Nanobody replacements against a Streptomyces SMI1/KNR4 family protein

The target was an SMI1/KNR4 family protein from Streptomyces.

Target sequence: MLRPAGWEPLSEDVRRTLELLLAGDSDDERRFRAQIPYTVMRASDCACPCVYLDVDTDAVAAVPTEKRTAVVAGASLCDADGGYDGSVSLFAVDGALADLQFCDWEDEGPGGRRLWEWLGYVYPG

Starting nanobody sequence: QLQLVESGGGLVQAGGSMRLSCAASRNIDFYDVGWHRQAPGKQRELVAKILDTFTYYADSVKGRFTISRDNTKNTVYLQMNSLKVEDTAVYYCAAIDAFSQKKYWGQGTQVTVSS

Folding the sequences together gives this model.
């Protein structure tokens, strides 16, 4: 299958982050987690580690949501000392993973850590 | 640009309750909205935040404070119960656009808890 220009396979960093955010046992979490193998990524235009996501919905089913655009998972972001840095939110559009967005209050980033190491408390689904 | 205006602050006796409001100049459905506070001589700290249905509370306020939103009024509330003298601070509403990461701060409202 040909990917659109500018899209690349999920990095290990992003893939593992998505898996942790969607690790719960709800029906919706399982269905969105099933999209991960069919998802490609593109870095956003900002300096943050945010990425756009694109799911091959011919290969895996979209997940019905109440809103067309929905936050389907999230977590707090913590610095190396456990202090609160911000949050990460996983968005879906029309039932397909679409955005992984990091809201970092101090604009300092993960500080050399992998994205999954920046996660603090993963919010229940 | 997003504008945030806090209201509801004032003087309250310890053990009392108060509700702060943060009115936004436009729709905030995909803004990560938080209440921060700064007491004299201390660093600003996040008290509570809400994005969509996801909430976070600082340990010092869990069980006493509740953040909520009214999407029809583009307003986020902080209900503060069982207030303590150490809750005295200027409280700021702040928001991050979850897609652009742009940050916006209100001007603050004073909460003073007297013994």
């Amino acid at each position: 299958m040909l990917r659109p220009a500018g899209w690349e396979p999920l990095s290990e960093d992003v893939r593992r982050t998505l898996e942790l955010l969607l690790a719960g046992d709800s029906d919706d979490e399982r269905r969105f987690r099933a999209q991960i193998p069919y998802t490609v990524m593109r870095a956003s235009d900002c300096a943050c580690p945010c990425v756009y996501l694109d799911v091959d919905t011919d290969a895996v089913a979209a997940v019905p949501t109440e809103k067309r655009t929905a936050v389907v998972a999230g977590a707090s972001l913590c610095d190396a000392d456990g202090g609160y840095d911000g949050s990460v939110s996983l968005f879906a559009v029309d039932g397909a993973l679409a955005d992984l967005q990091f809201c970092d209050w101090e604009d300092e980033g993960p500080g050399g850590r992998r994205l999954w190491e920046w996660l603090g408390y993963v919010y229940p689904g | 640009q997003l504008q945030l205006v806090e209201s509801g602050g004032g003087l309250v006796q310890a053990g009392g309750s108060m509700r702060l409001s943060c009115a936004a100049s436009r729709n905030i459905d995909f803004y990560d909205v938080g209440w921060h506070r700064q007491a004299p001589g201390k660093q600003r700290e996040l008290v509570a935040k809400i994005l969509d249905t996801f909430t976070y509370y600082a340990d010092s306020v869990k069980g006493r404070f509740t953040i909520s939103r009214d999407n029809t009024k583009n307003t986020v509330y902080l209900q503060m119960n069982s207030l303590k003298v150490e809750d005295t601070a200027v409280y700021y509403c702040a928001a991050i656009d979850a897609f652009s990461q742009k940050k916006y701060w209100g001007q603050g409202t004073q909460v003073t808890v007297s013994s």

All structures and binding effects described here were computed predictions, not experimental findings.

Against the starting design, which served as the first baseline, the binder replacement Q101M likely lost on binding. The binder's Gln101, in CDR3, had rested against target Cys50 and Cys103 and hydrogen-bonded to the target's own Gln101 and the backbone of Phe102. Methionine has similar reach but no amide for those bonds, a plausible cause, although the candidate could not be placed reliably on the target.

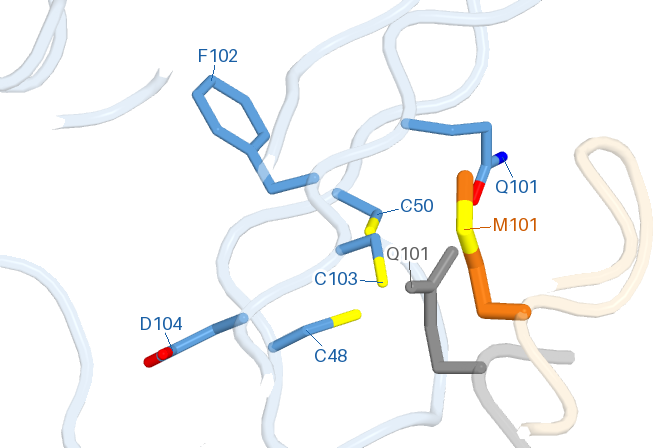
Q101M is shown with the old side chain gray, the new one orange, and target residues including Cys50, Gln101, Phe102 and Cys103 blue. These views use one predicted model apiece and draw its polar contacts as dashes; a bond that most other predictions lack is treated as absent in the text.

Modeling suggested that, upon Q101I, the binder lost affinity for the target. No dependable bound structure emerged. Isoleucine also lacks the amide and branches close to the backbone, so hydrophobic bulk again seemed a poor substitute for glutamine's hydrogen bonds.

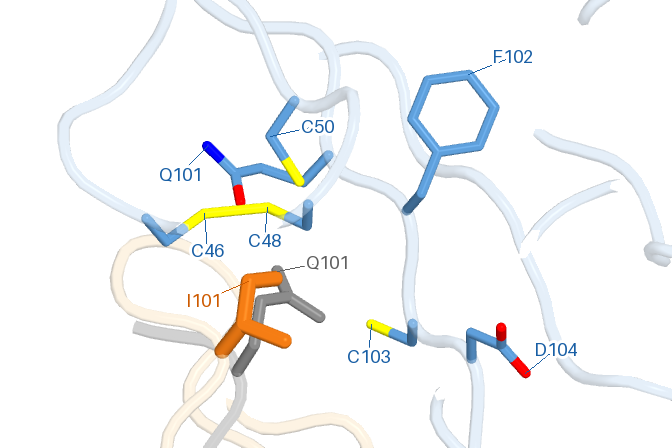
Q101I is shown near target Cys48, Cys50 and Gln101 through Asp104.

The binder was altered by F54V and T55F in CDR2, and its predicted grip was thereby loosened. Phe54 had covered target Val71, Ala73 and Tyr123, while Thr55 only grazed that tyrosine. The new contacts were uncertain. Valine may have been too small for the patch, but the added ring at position 55 could also have been responsible.

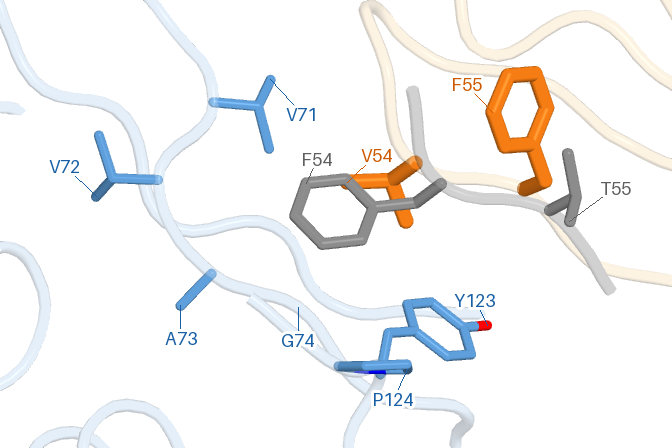
F54V and T55F are shown with target Val71 through Gly74, Tyr123 and Pro124.

Y56S with Q101L — predicted call: much worse. This candidate gave up both the CDR2 ring that had leaned on target Tyr84 and the hydrogen-bonding amide of binder Gln101. Its bound position was unresolved, and the cost could not be divided between the replacements.

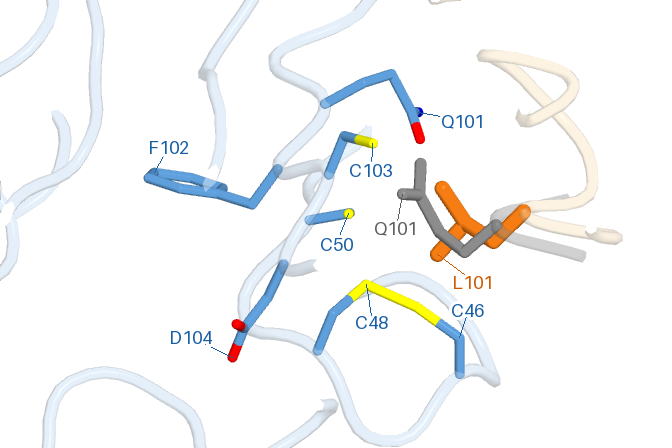
Q101L is shown beside target Cys48, Cys50 and Gln101 through Asp104.

With F30G in place, predicted binding fell sharply. Binder Phe30, in CDR1, had lain against target Thr69 and Phe91. Glycine offers no side chain for that surface and makes a loop more flexible; either effect could have contributed, though there was no trustworthy complex to inspect.

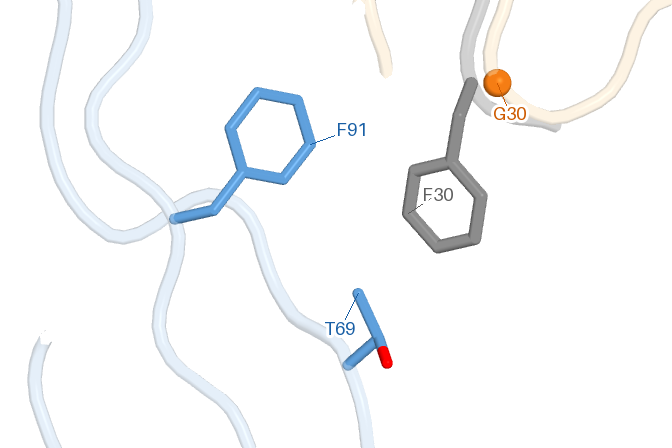
F30G is shown with target Thr69 and Phe91.

Against the baseline, still the starting design, F99I likely lost on binding. The CDR3 ring of Phe99 had contacted target Phe91, Asp99 and Gln101. Where isoleucine would sit was unclear, but the result suggested that this site favored a broad aromatic face over a smaller, branched hydrophobe.

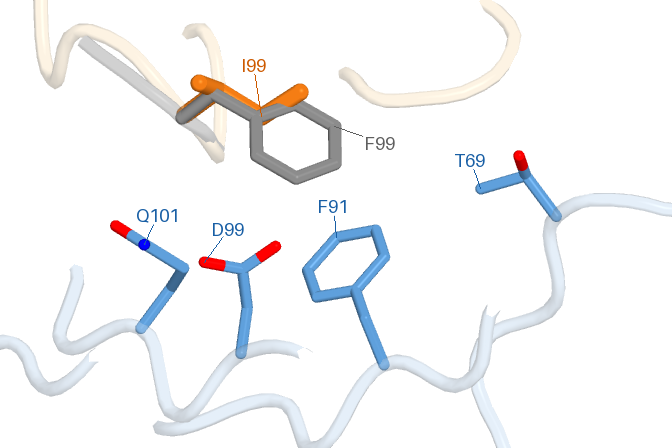
F99I is shown among target Thr69, Phe91, Asp99 and Gln101.

Modeling suggested that, upon Q101P, the binder lost a great deal of affinity. The candidate had no well-defined placement. Proline removes the amide that bonded to target Gln101 and Phe102 and also constrains the backbone, which may explain why it fared worse than methionine or isoleucine.

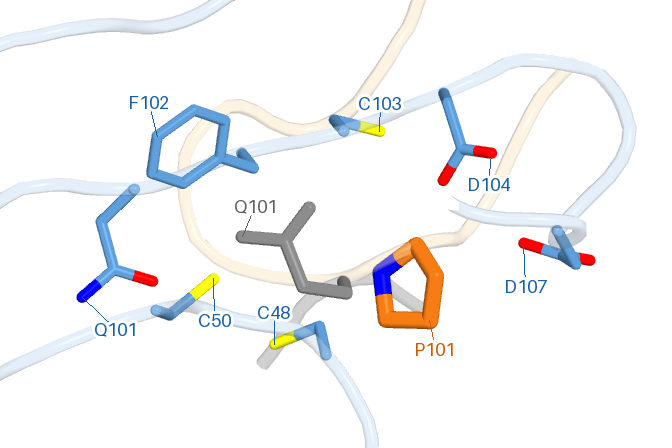
Q101P is shown near target Cys48, Cys50, Gln101 through Asp104, and Asp107.

The binder was altered by F30V, and its modeled hold on the target was weakened. The penalty was smaller than with glycine. Although the new geometry was uncertain, that order fitted the idea that valine could supply only part of the ring's coverage of target Thr69 and Phe91.

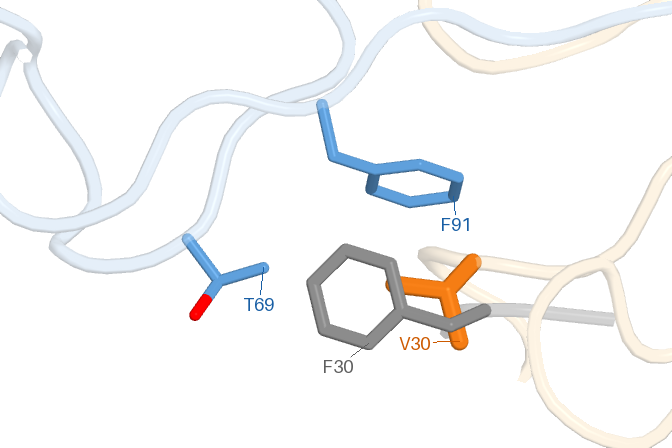
F30V is shown next to target Thr69 and Phe91.

Y56E with I96M — predicted call: much better. Where binder Tyr56 had leaned on target Tyr84, Glu56 hydrogen-bonded to target Ser76 and Tyr123 and lay against Tyr121 and Tyr123. Binder Lys49 now met target Tyr84 and also bonded to Tyr123. In CDR3, Met96 kept isoleucine's contacts with target Cys103 and Trp105. A carboxylate suits a cluster of hydroxyl donors, making the new polar network a plausible explanation, but neither replacement was tried alone. Both entered the baseline.

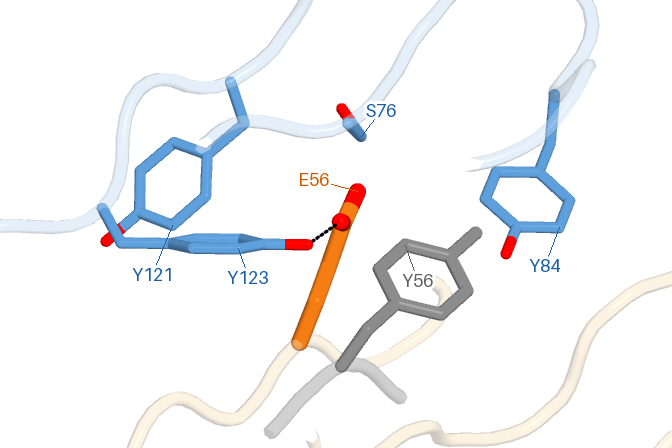
Y56E is shown with target Ser76, Tyr84, Tyr121 and Tyr123.

With F54R in place, computed binding dropped steeply. In the new baseline, Phe54 had spread over target Val71, Val72, Ala73 and Tyr123. A flexible, charged arginine was probably a poor match for this largely nonpolar patch, though its contacts could not be assigned.

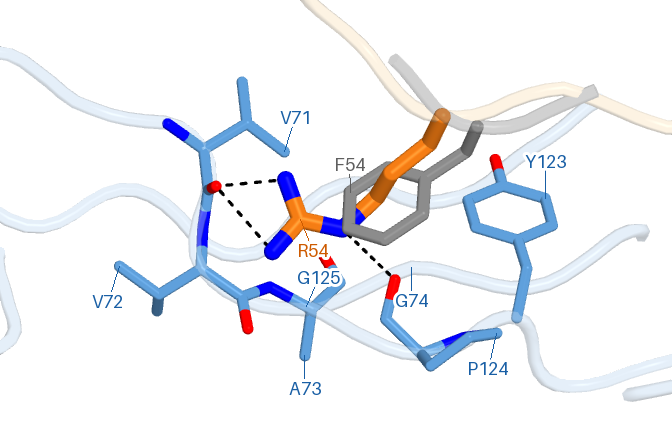
F54R is shown beside target Val71 through Gly74 and Tyr123 through Gly125.

Against the baseline, E56Y with D97E likely lost heavily on binding. The restored Tyr56 touched target Ser76, Tyr121 and Tyr123 but made none of glutamate's hydrogen bonds. In CDR3, Asp97 had brushed target Cys103, whereas Glu97 found no lasting partner; binder Phe99 picked up contact with target Asp99. The lost bonds offered an explanation, but the replacement at position 97 could have mattered as well.

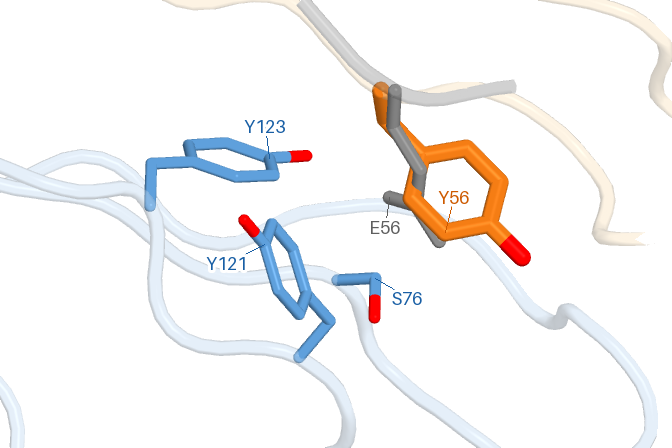
E56Y is shown with target Ser76, Tyr121 and Tyr123.

Modeling suggested that, upon F30Y, the binder gained affinity for the target. Tyr30 preserved the ring contacts with target Thr69 and Phe91 and added a hydrogen bond to the Thr69 backbone. The bond from binder Gln101 to the target's Phe102 backbone, seen in the starting design, also reappeared. Taken with glycine and valine, this suggested a site that favored a full ring and had room for a hydroxyl. F30Y was carried forward.

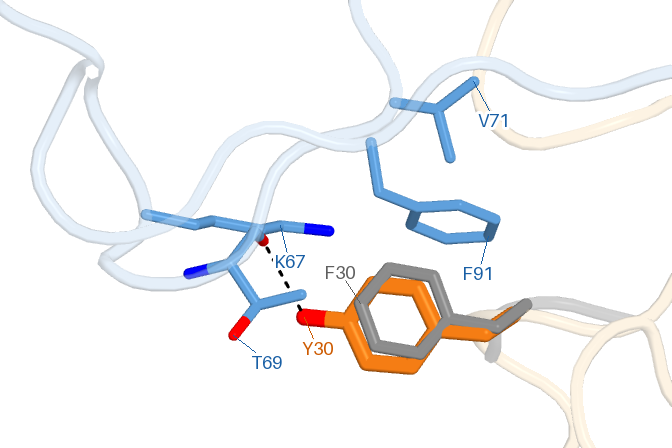
F30Y is shown among target Lys67, Thr69, Val71 and Phe91.

The binder was altered by T53R in CDR2, and its predicted grip was thereby tightened. Thr53 had made no consistent target contact, while Arg53 hydrogen-bonded to the backbone of target Val71, probably helped by its greater reach. This apparently outweighed the contacts lost between binder Leu51 and target Val71 and between binder Met96 and target Gly86. T53R joined the baseline.

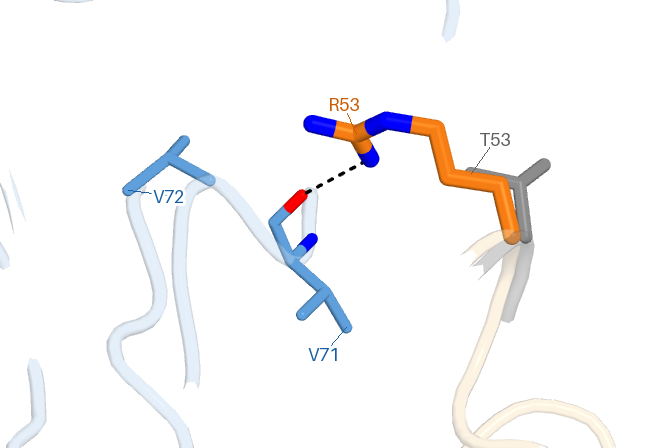
T53R is shown with target Val71 and Val72.

D97F — predicted call: much worse. Asp97 had only skimmed target Cys103, and Phe97 held no stable contact, but other positions shifted. The binder lost the salt bridge from Asp29 to target Lys67, the packing of Glu56 against target Tyr123, and the hydrogen bond between the two chains' Gln101 residues. New bonds from binder Asp32 and Lys103 to target Trp105, and contact between Glu56 and target Tyr84, did not compensate. Asp97 may have supported the shape of CDR3.

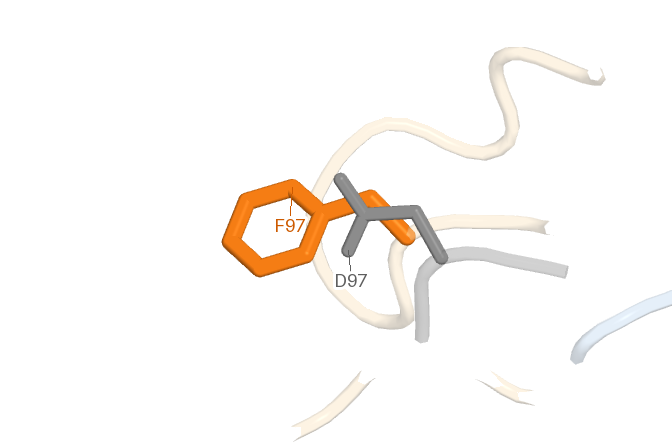
D97F is shown with no target residue close enough to be drawn.

With L51T and M96F in place, predicted binding fell a long way. Leu51, in CDR2, had been in marginal contact with target Ser89, and Met96 had nestled against target Cys103 and Trp105. No reliable complex was obtained. A rigid ring might have crowded a site that accepted isoleucine and methionine, or threonine might have unsettled CDR2.

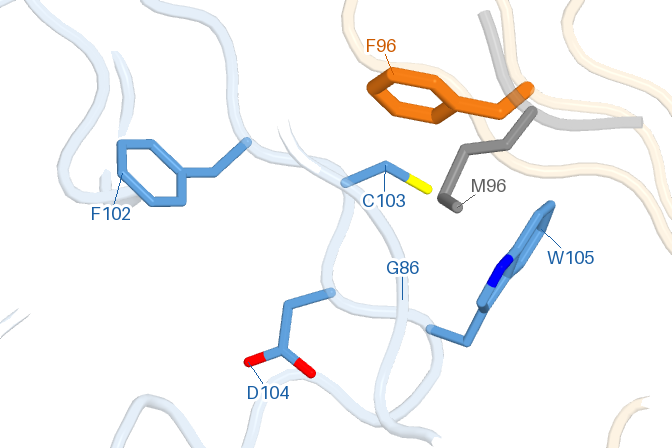
M96F is shown near target Gly86 and Phe102 through Trp105.

Against the baseline, R53I with F54Y likely lost by a wide margin. Ile53 gave up arginine's bond to the target Val71 backbone, and the salt bridge from binder Asp29 to target Lys67 disappeared. Tyr54 kept the ring contacts with target Val71, Ala73 and Tyr123 and added a bond to the Val72 backbone. Losing Arg53 probably contributed, given its earlier benefit, while the effect of Tyr54 alone remained unknown.

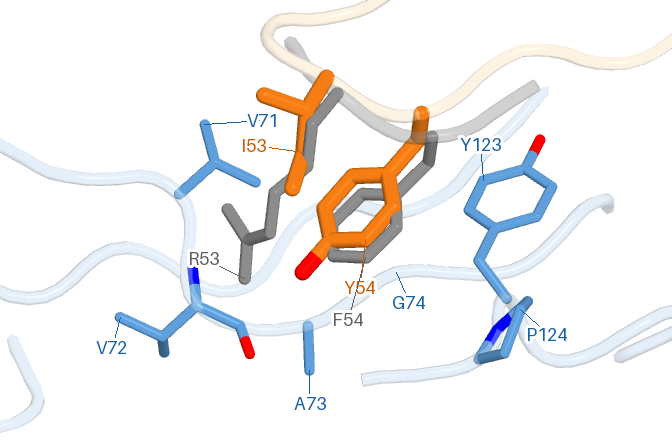
F54Y and R53I are shown with target Val71 through Gly74, Tyr123 and Pro124.

Modeling suggested that, upon D32E in CDR1, the binder retained about the same affinity. Asp32 had hydrogen-bonded to target Ser87; the longer Glu32 also bonded to target Tyr84 and Trp105, and binder Lys49 gained a bond to that same tyrosine. The cost of ordering and desolvating a longer charged side chain may have offset these additions. The baseline kept Asp32.

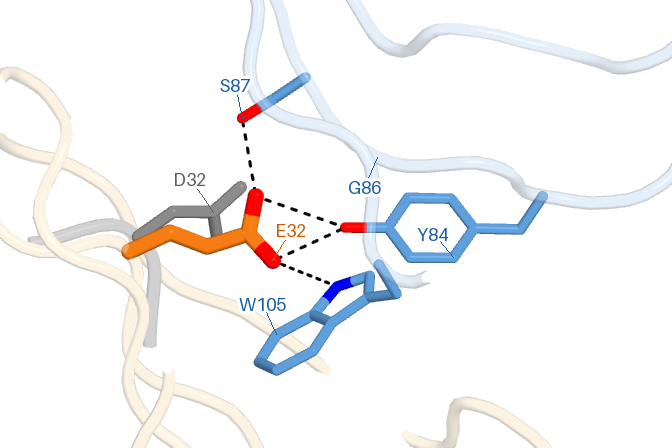
D32E is shown among target Tyr84, Gly86, Ser87 and Trp105.

The binder was altered by A94I at the base of CDR3, and its computed grip was greatly loosened. Both side chains sat against target Trp105, so the contacts alone did not explain the loss. The space beside the indole may have been too tight for isoleucine.

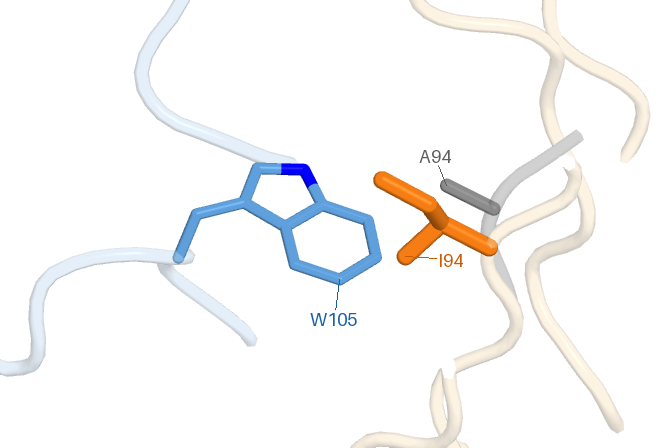
A94I is shown beside target Trp105.

F99L with Q101F — predicted call: worse. Leu99 still met target Phe91 but no longer reached target Gln101. Phe101 spread across target Cys46, Cys48, Cys50, Gln101 and Cys103, yet lacked glutamine's hydrogen bonds to target Gln101 and the Phe102 backbone. Broader packing seemed not to repay the combined losses, though the replacements were not separated.

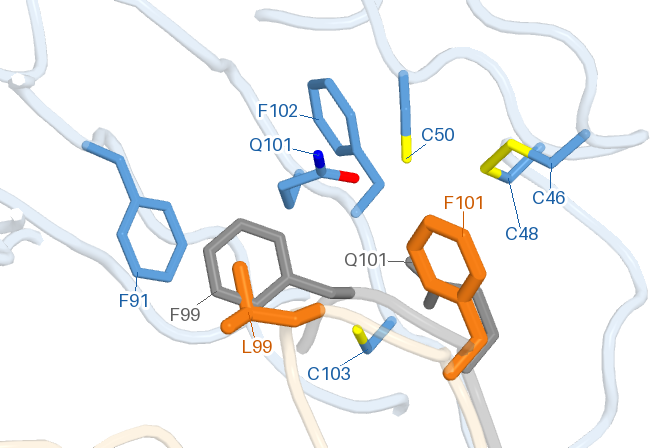
Q101F and F99L are shown with target Cys46, Cys48, Cys50, Phe91 and Gln101 through Cys103.

The best design overall carried F30Y, T53R, Y56E and I96M. It was predicted to bind far better than the starting nanobody, and its interface was modeled with confidence.

Final nanobody sequence: QLQLVESGGGLVQAGGSMRLSCAASRNIDYYDVGWHRQAPGKQRELVAKILDRFTEYADSVKGRFTISRDNTKNTVYLQMNSLKVEDTAVYYCAAMDAFSQKKYWGQGTQVTVSS

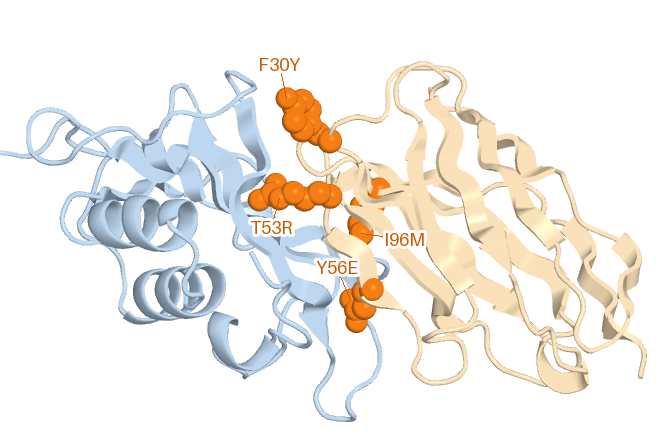
The whole final complex is shown with the target pale blue, the binder pale orange, and the side chains that differ from the start as orange spheres.

The predictions favored aromatic binder residues on the target's nonpolar surfaces: tyrosine at position 30 against Thr69 and Phe91, phenylalanine at 54 over Val71, Ala73 and Tyr123, and phenylalanine at 99 against Phe91. Around them, they favored polar groups able to reach specific target partners: arginine at 53 for the Val71 backbone, glutamine at 101 for Gln101 and the Phe102 backbone, and either acidic residue at 32 for Ser87. Glutamate at 56, facing target Ser76 and Tyr123, was favored jointly with methionine at 96, facing target Cys103 and Trp105.

The predictions argued against trading the rings at binder positions 30 and 99 for smaller side chains, putting arginine at 54, or exchanging the amide at 101 for a hydrophobe or proline. They also favored keeping the small Ala94 beside target Trp105 and leaving binder Asp97 in place, even though it hardly met the target.